The starting design was a 69-residue minibinder that rested two helices against its target, a bacterial co-chaperone DjlA N-terminal domain-containing protein.

Target sequence: MGLLSMFRSDKPAKKASDDVLLLHTMLLMAGADGYLDQAEVETVEAYFTQLPEFEGKAFQDIYGEAKKLVARFPNLRESVKALSGLSNEKVRKKAFVLAADLAMASGDVDENEDELLTAMQRILEIDDGTAQKVLEVLSMKYAR

Starting design: KRFITRDQLIELFDKFMEAVVAAGRYNEARRKLRNALGATEEDVARAARDRNRAYRNFYRVRDRLAREQ

A model of the two together, with the target as the first chain:
Amino acid sequence: MGLLSMFRSDKPAKKASDDVLLLHTMLLMAGADGYLDQAEVETVEAYFTQLPEFEGKAFQDIYGEAKKLVARFPNLRESVKALSGLSNEKVRKKAFVLAADLAMASGDVDENEDELLTAMQRILEIDDGTAQKVLEVLSMKYAR
Amino acid sequence: KRFITRDQLIELFDKFMEAVVAAGRYNEARRKLRNALGATEEDVARAARDRNRAYRNFYRVRDRLAREQ
Repeated sequence: MGLLSMFRSDKPAKKASDDVLLLHTMLLMAGADGYLDQAEVETVEAYFTQLPEFEGKAFQDIYGEAKKLVARFPNLRESVKALSGLSNEKVRKKAFVLAADLAMASGDVDENEDELLTAMQRILEIDDGTAQKVLEVLSMKYAR
Repeated sequence: KRFITRDQLIELFDKFMEAVVAAGRYNEARRKLRNALGATEEDVARAARDRNRAYRNFYRVRDRLAREQ
């Protein structure tokens, strides 16, 4: 039983839950950007406050589980593979929106963020048309 | 090298998430003051100082790790 089968197995009790994986998504995008600042902090804080997957949950518990997940992988790019564990298409699209929002929050998307977002798009199974729509709408949000 | 180690990544995330928590406490203190829920101007000022300290600690780790890569 290989490592990849652990992430592809249907319904083992050990799969990370969607709340953990959504926080993991945001941390990966934050970790890819060598220019993290107050904008990303505020974006993550707002999402934790507002998203239904985090409602009624202790932040420290979700983050504790996200750290265990990161620790299973040798580097950032390999840890993106864990996102295949998100439970359905709706939450996979949500994860892509969160990643793109964080990438844009501090300004222009750099090469590292773009590469990570592209890898996330593949793992999350987001078609090019949907990804383009997400990026277009978020560009309107951050337009001055 | 552009890639940080797993331990360095966790160190960065710990400080980033401390900043997220401090920002949340600051936002909550402001909300309570605005809505007359028992918070004072000094409560908000203290939460702001804690947030700023957490932010500085995060930047120190971020910048140190960038130099080591």

Binder helix 1 laid F13, F16, M17 and V20 across a largely nonpolar target surface including L27, V41, V44 and Y63, flanked by polar contacts. Helix 2 covered the target's L36, D37 and Q38. All structures and outcomes here were computed, not measured in experiments. Each step altered the template, meaning the best design so far.

Step 1 changed L to H at position 12 and F to R at position 13, and computed binding fell sharply. In helix 1, L12 had only grazed the target, whereas F13 had covered target L27, G31 and Y63. The variant could not be placed reliably. Putting a charge on that nonpolar patch was a plausible cause.

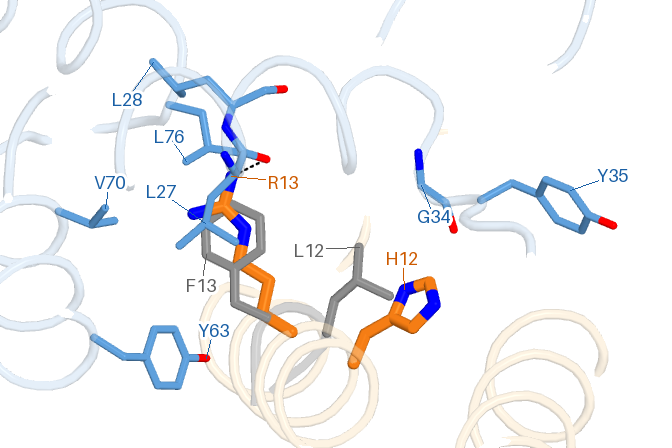
F to R at 13 and L to H at 12 near target L27 and Y63, with old side chains gray, new ones orange and target residues blue. Dashes in these pictures mark polar contacts in a single prediction; a bond that most other predictions lack is treated as absent in the text.

Step 2, R to I at position 2 and D to E at position 14, came out behind in the prediction. Loop residue I2 settled against target N112. On helix 1, however, E14 lost aspartate's salt bridge to target K67 and kept only the backbone hydrogen bond to Y63. The longer acid may have fitted poorly in this template.

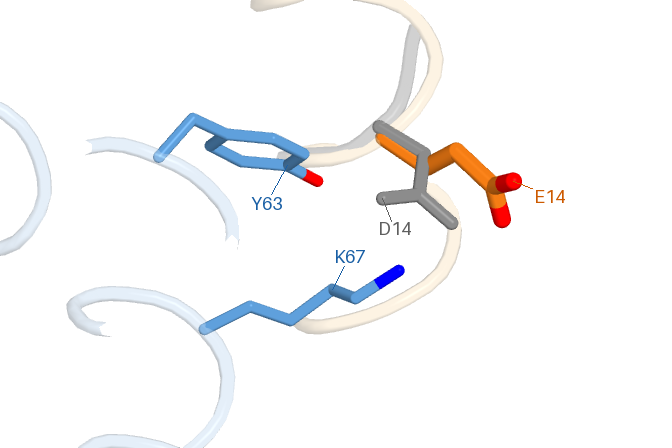
D to E at 14, beside target Y63 and K67.

Step 3 changed Y to L at position 55 and Y to M at position 59, for a predicted gain. On helix 2, L55 kept the contact with target Q38 and added V41, a natural partner for an aliphatic side chain. M59 lay against target D37, as tyrosine had. Both substitutions entered the template.

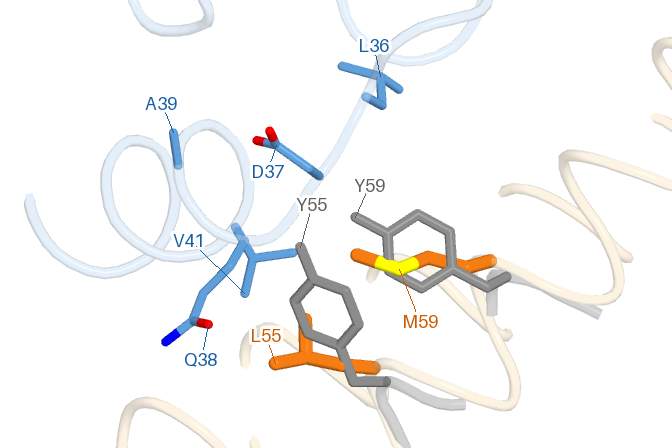
Y to L at 55 and Y to M at 59, near target D37, Q38 and V41.

With F to L at position 16 and M to Y at position 59, step 4 was much less likely to bind, by the model. F16 had reached target A30, E40, V41 and V44. Leucine kept only V41 of these, touching L27 and L36 instead, while binder Y59 found no lasting partner. The smaller residue at 16 probably underfilled its pocket.

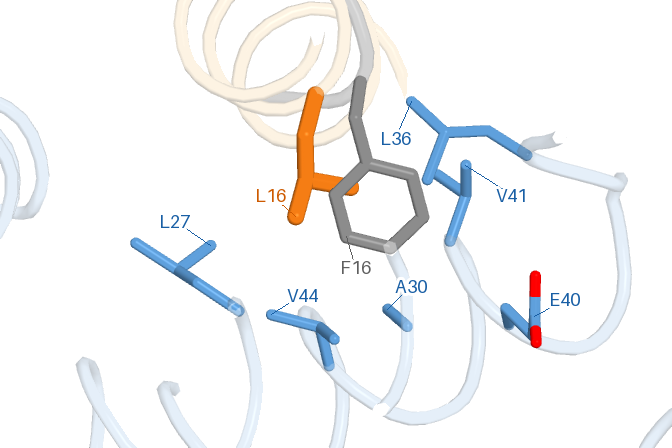
F to L at 16, among target L27, A30, V41 and V44.

Step 5 introduced D to Y at position 14 and F to W at position 16, a large predicted loss. No dependable bound arrangement emerged. Removing the acid that paired with target K67, or crowding the pocket with a larger ring, could have been responsible.

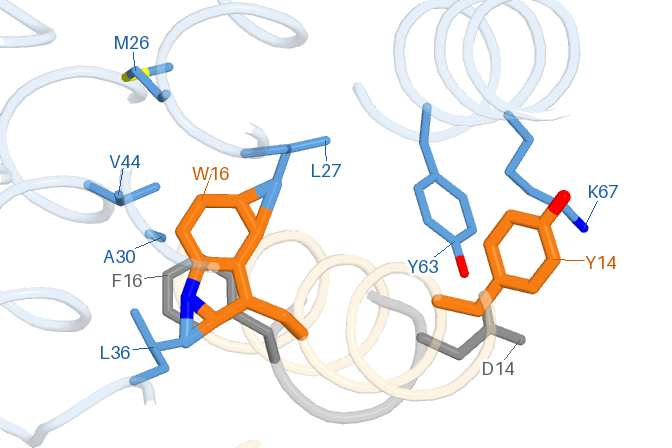
F to W at 16 and D to Y at 14, near target L27, Y63 and K67.

In step 6, F to L at position 13 and F to L at position 58 lowered computed binding. L13 retained target L27 and Y63, but L58 on helix 2 no longer reached target L36. The binder shifted, and its L55 and R62 lost contacts too, suggesting that the ring at 58 had helped seat that helix.

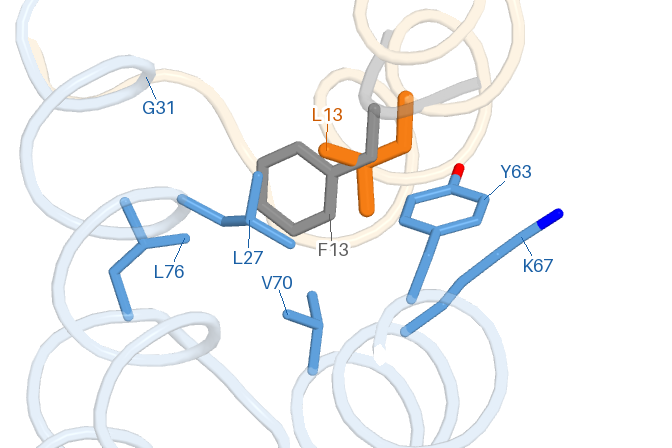
F to L at 13, beside target L27, G31 and Y63.

Step 7 paired F to L at position 13 with M to Y at position 59 and came out ahead in the prediction. L13 nestled against target L27 and V70, while Y59 kept target D37 and added a hydrogen bond to the Q38 backbone. Both were carried forward. Each had appeared in a losing pair, which pointed to positions 16 and 58 as the likelier causes of those losses.

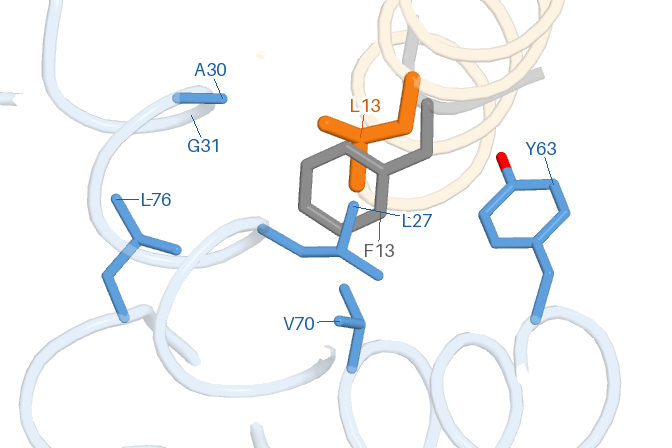
F to L at 13, among target L27, Y63 and V70.

Step 8, D to E at position 14 and M to Q at position 17, left computed binding about level, and the template stayed. This time E14 preserved the salt bridge to target K67. The more polar Q17 kept target F59 and Y63 but gave up L27 and V44, hinting that methionine's reach was dispensable.

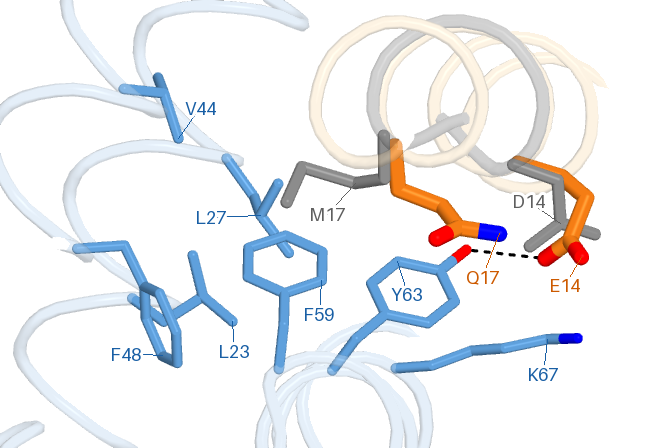
M to Q at 17 and D to E at 14, near target F59, Y63 and K67.

Step 9 changed L to T at position 9 and D to M at position 14, and was expected to give a far weaker binder. L9 in helix 1 had leaned on target V70, and D14 had held Y63 and K67. The variant had no trustworthy placement, so the loss of nonpolar bulk and of a charge pair remained only possible explanations.

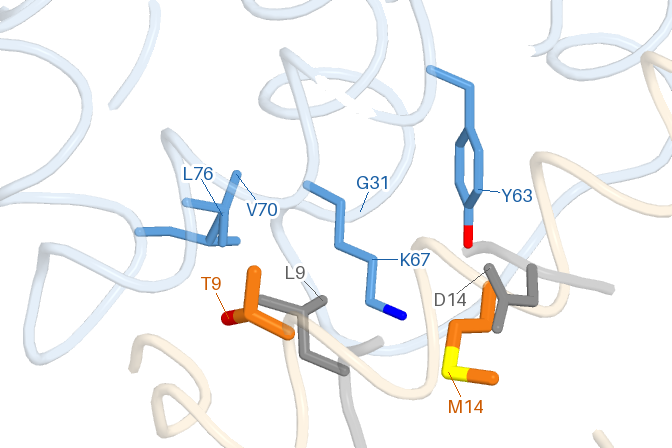
L to T at 9 and D to M at 14, near target Y63, K67 and V70.

In step 10, I to L at position 4 and M to A at position 17 raised computed binding. Loop residue L4 merely brushed target G31, where isoleucine had lacked a stable contact. A17 kept only target Y63, while binder F3 gained target L76, N112 and E115. A small residue at 17 may have let the binder settle better, although neither substitution was tested alone. Both joined the template.

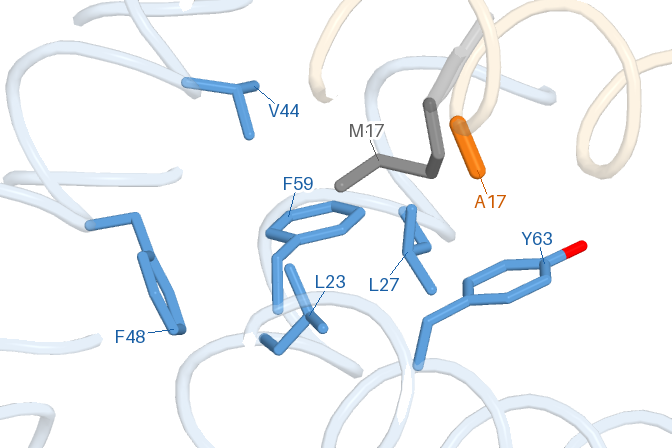
M to A at 17, among target L27, V44, F59 and Y63.

Step 11 made N to L at position 27 and R to K at position 51, and came out far behind in the prediction. N27 in helix 1 had hydrogen-bonded to target E42 and E45, which a leucine side chain cannot do. K51 in helix 2 lost only arginine's glancing contacts, so the missing amide seemed the greater cost.

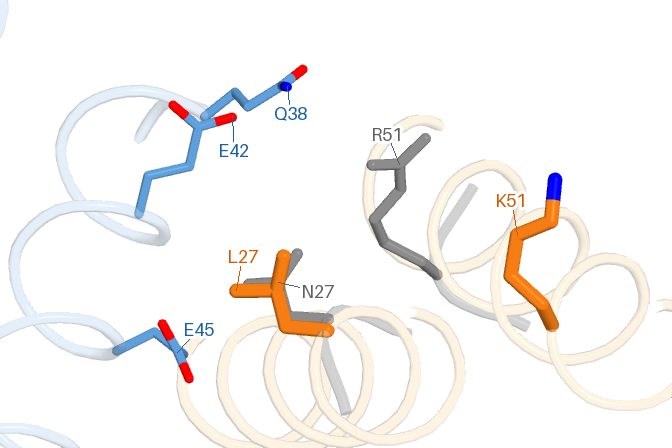
N to L at 27 and R to K at 51, near target Q38, E42 and E45.

Step 12, L to W at position 13 and Y to Q at position 59, was a predicted loss. Tryptophan added target L28, V70 and a hydrogen bond to the L27 backbone. Q59 bonded to target D37 instead of the Q38 backbone. Binder L9 and I10 lost target V70 and A71, respectively, so the bulky ring perhaps gained its contacts at its neighbours' expense.

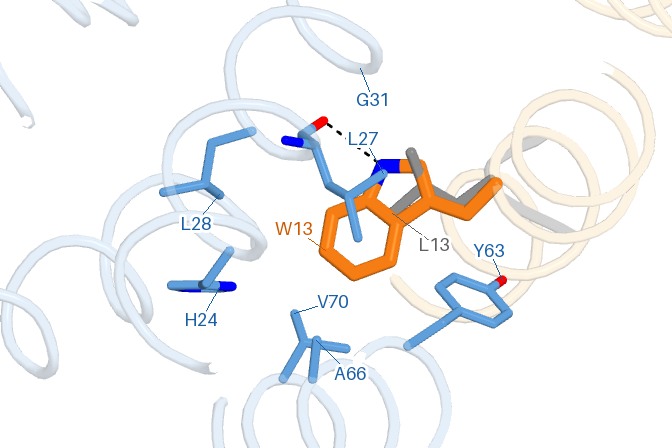
L to W at 13, among target L27, L28, Y63 and V70.

After F to V at position 16 and L to Y at position 55 in step 13, computed binding dropped steeply. Valine met only target L36, and Y55 lost leucine's contact with target Q38. A short, branched side chain apparently could not replace the ring at 16, though the reversal at 55 may also have mattered.

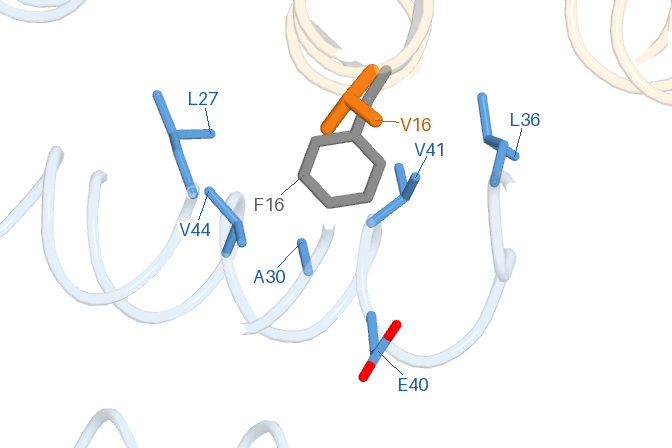
F to V at 16, among target A30, L36, V41 and V44.

Step 14 changed F to R at position 3 and R to K at position 51, with essentially no predicted change, and neither was kept. R3 abandoned the loop's contacts with target A32, L76, N112 and E115, while K51 formed a salt bridge with target E42. Either the effects cancelled or neither mattered much.

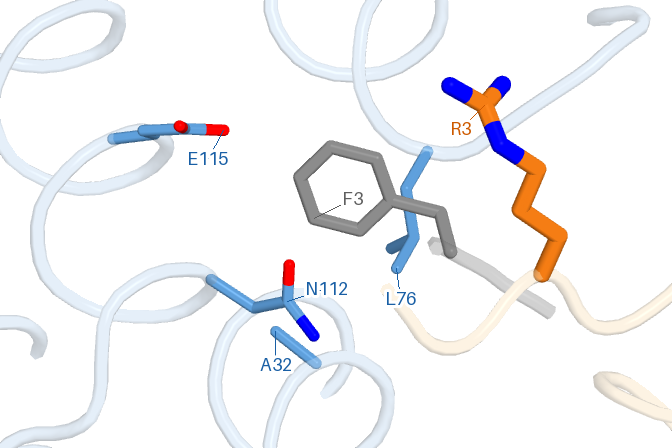
F to R at 3, near target A32, L76, N112 and E115.

Step 15 combined R to K at position 6 with F to V at position 16, and the model rated it much less likely to bind. K6 in helix 1 still held target A71 and traded a hydrogen bond with F73 for one with P74. V16 only skimmed the pocket, again making the missing ring the main suspect.

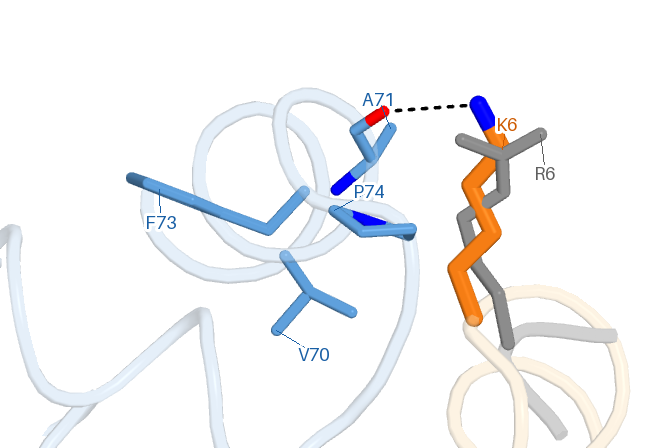
R to K at 6, beside target A71, F73 and P74.

Step 16, A to L at position 17 and R to W at position 51, was expected to yield a weaker binder. L17 added target L27 and F59, and W51 lay more fully against target Q38 and E42. Meanwhile binder L13 and V21 lost packing against target Y63 and Q60, respectively. The added bulk may have disturbed the fit of helix 1.

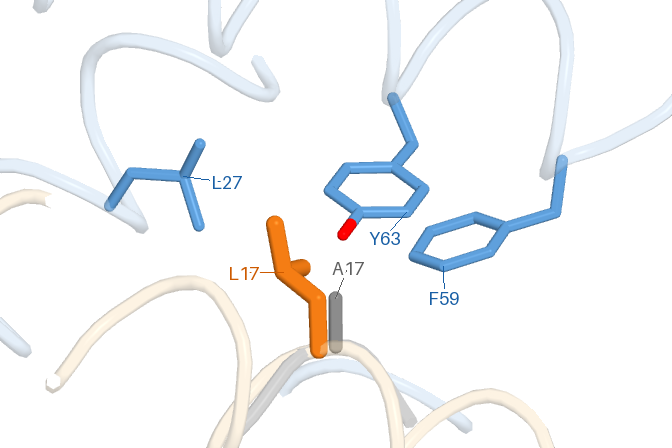
A to L at 17, beside target L27, F59 and Y63.

Step 17 introduced I to M at position 10 and R to Y at position 62, bringing a large predicted loss. M10 in helix 1 extended from target A71 to K67 and V70. Y62 in helix 2 bonded to the backbone of target G34 and Y35 rather than L36. Losing arginine's hold on that residue may have hurt, but the contacts did not clearly explain so large a drop.

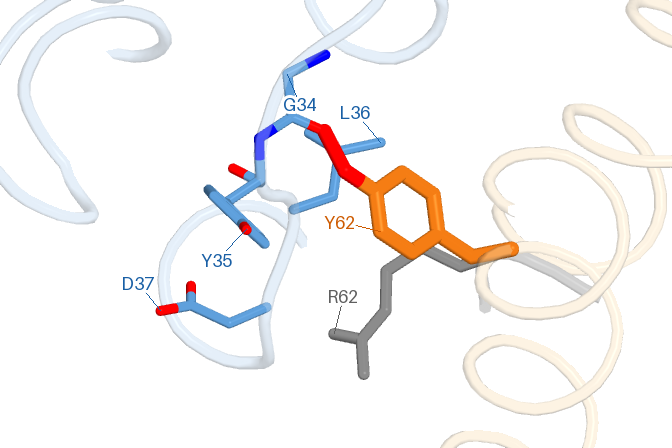
R to Y at 62, along target G34, Y35 and L36.

In step 18, F to E at position 16 and A to Y at position 19 sent computed binding far down. E16 touched target L27 and L36 but left the rest of the pocket. Y19 in helix 1 kept target V41 and added L36. That extra contact presumably could not offset a charge in nonpolar surroundings.

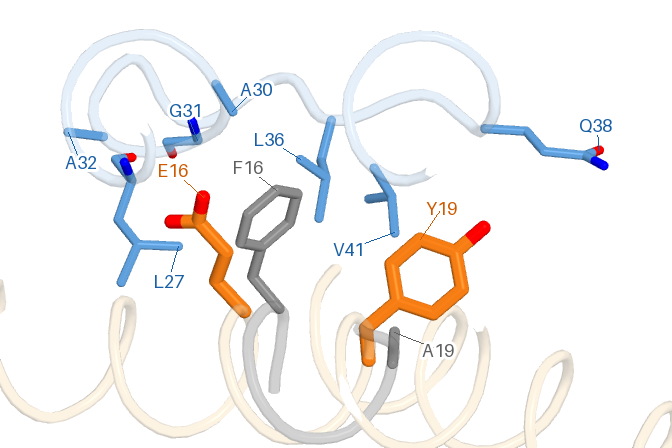
F to E at 16 and A to Y at 19, near target L27, L36 and V41.

Step 19 changed F to E at position 16 and Y to L at position 59, and fell far behind in the prediction. E16 made only faint contacts, and L59 lost the hydrogen bond to the backbone of target Q38. Both helices probably lost support.

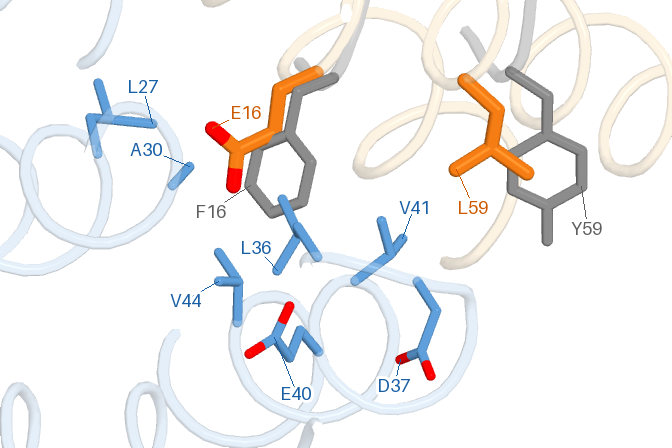
F to E at 16 and Y to L at 59, near target L27, D37 and V44.

The best design was therefore the template from step 10, which came out far ahead of the start in the prediction and had a confidently modelled interface. It carried I to L at position 4, F to L at position 13, M to A at position 17 and Y to L at position 55, with position 59 back at tyrosine.

Final design: KRFLTRDQLIELLDKFAEAVVAAGRYNEARRKLRNALGATEEDVARAARDRNRALRNFYRVRDRLAREQ

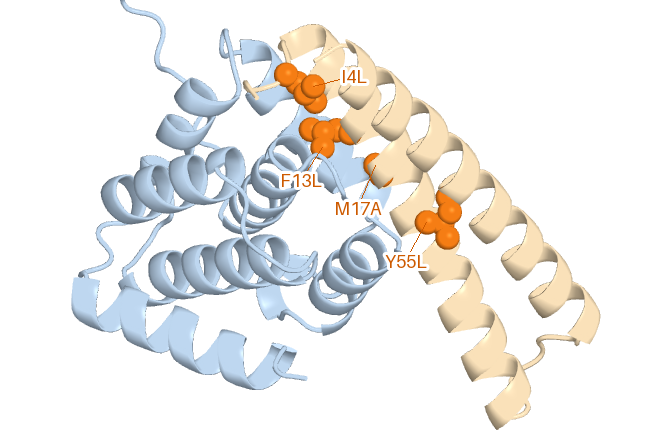
The final complex, with the target pale blue, the binder pale orange and side chains that differ from the start as orange spheres.

Above all, the predictions favored phenylalanine at binder position 16, in the pocket formed by target L27, A30, E40, V41 and V44. Every variant with a smaller, larger or charged residue there fared far worse, though each carried a second substitution. Nearby, they favored modest nonpolar side chains: leucine at 9 and 13, and alanine at 17. At the edges they favored an acid at 14 for target Y63 and K67, and a hydrogen-bonding amide at 27 for target E42 and E45. On helix 2, the preferred set was L55, F58, Y59 and R62, covering target L36 to Q38 and bonding to its backbone. The predictions argued against charge in the nonpolar core, nonpolar replacements for the polar anchors, and extra bulk at 13 or 17, even when it added contacts.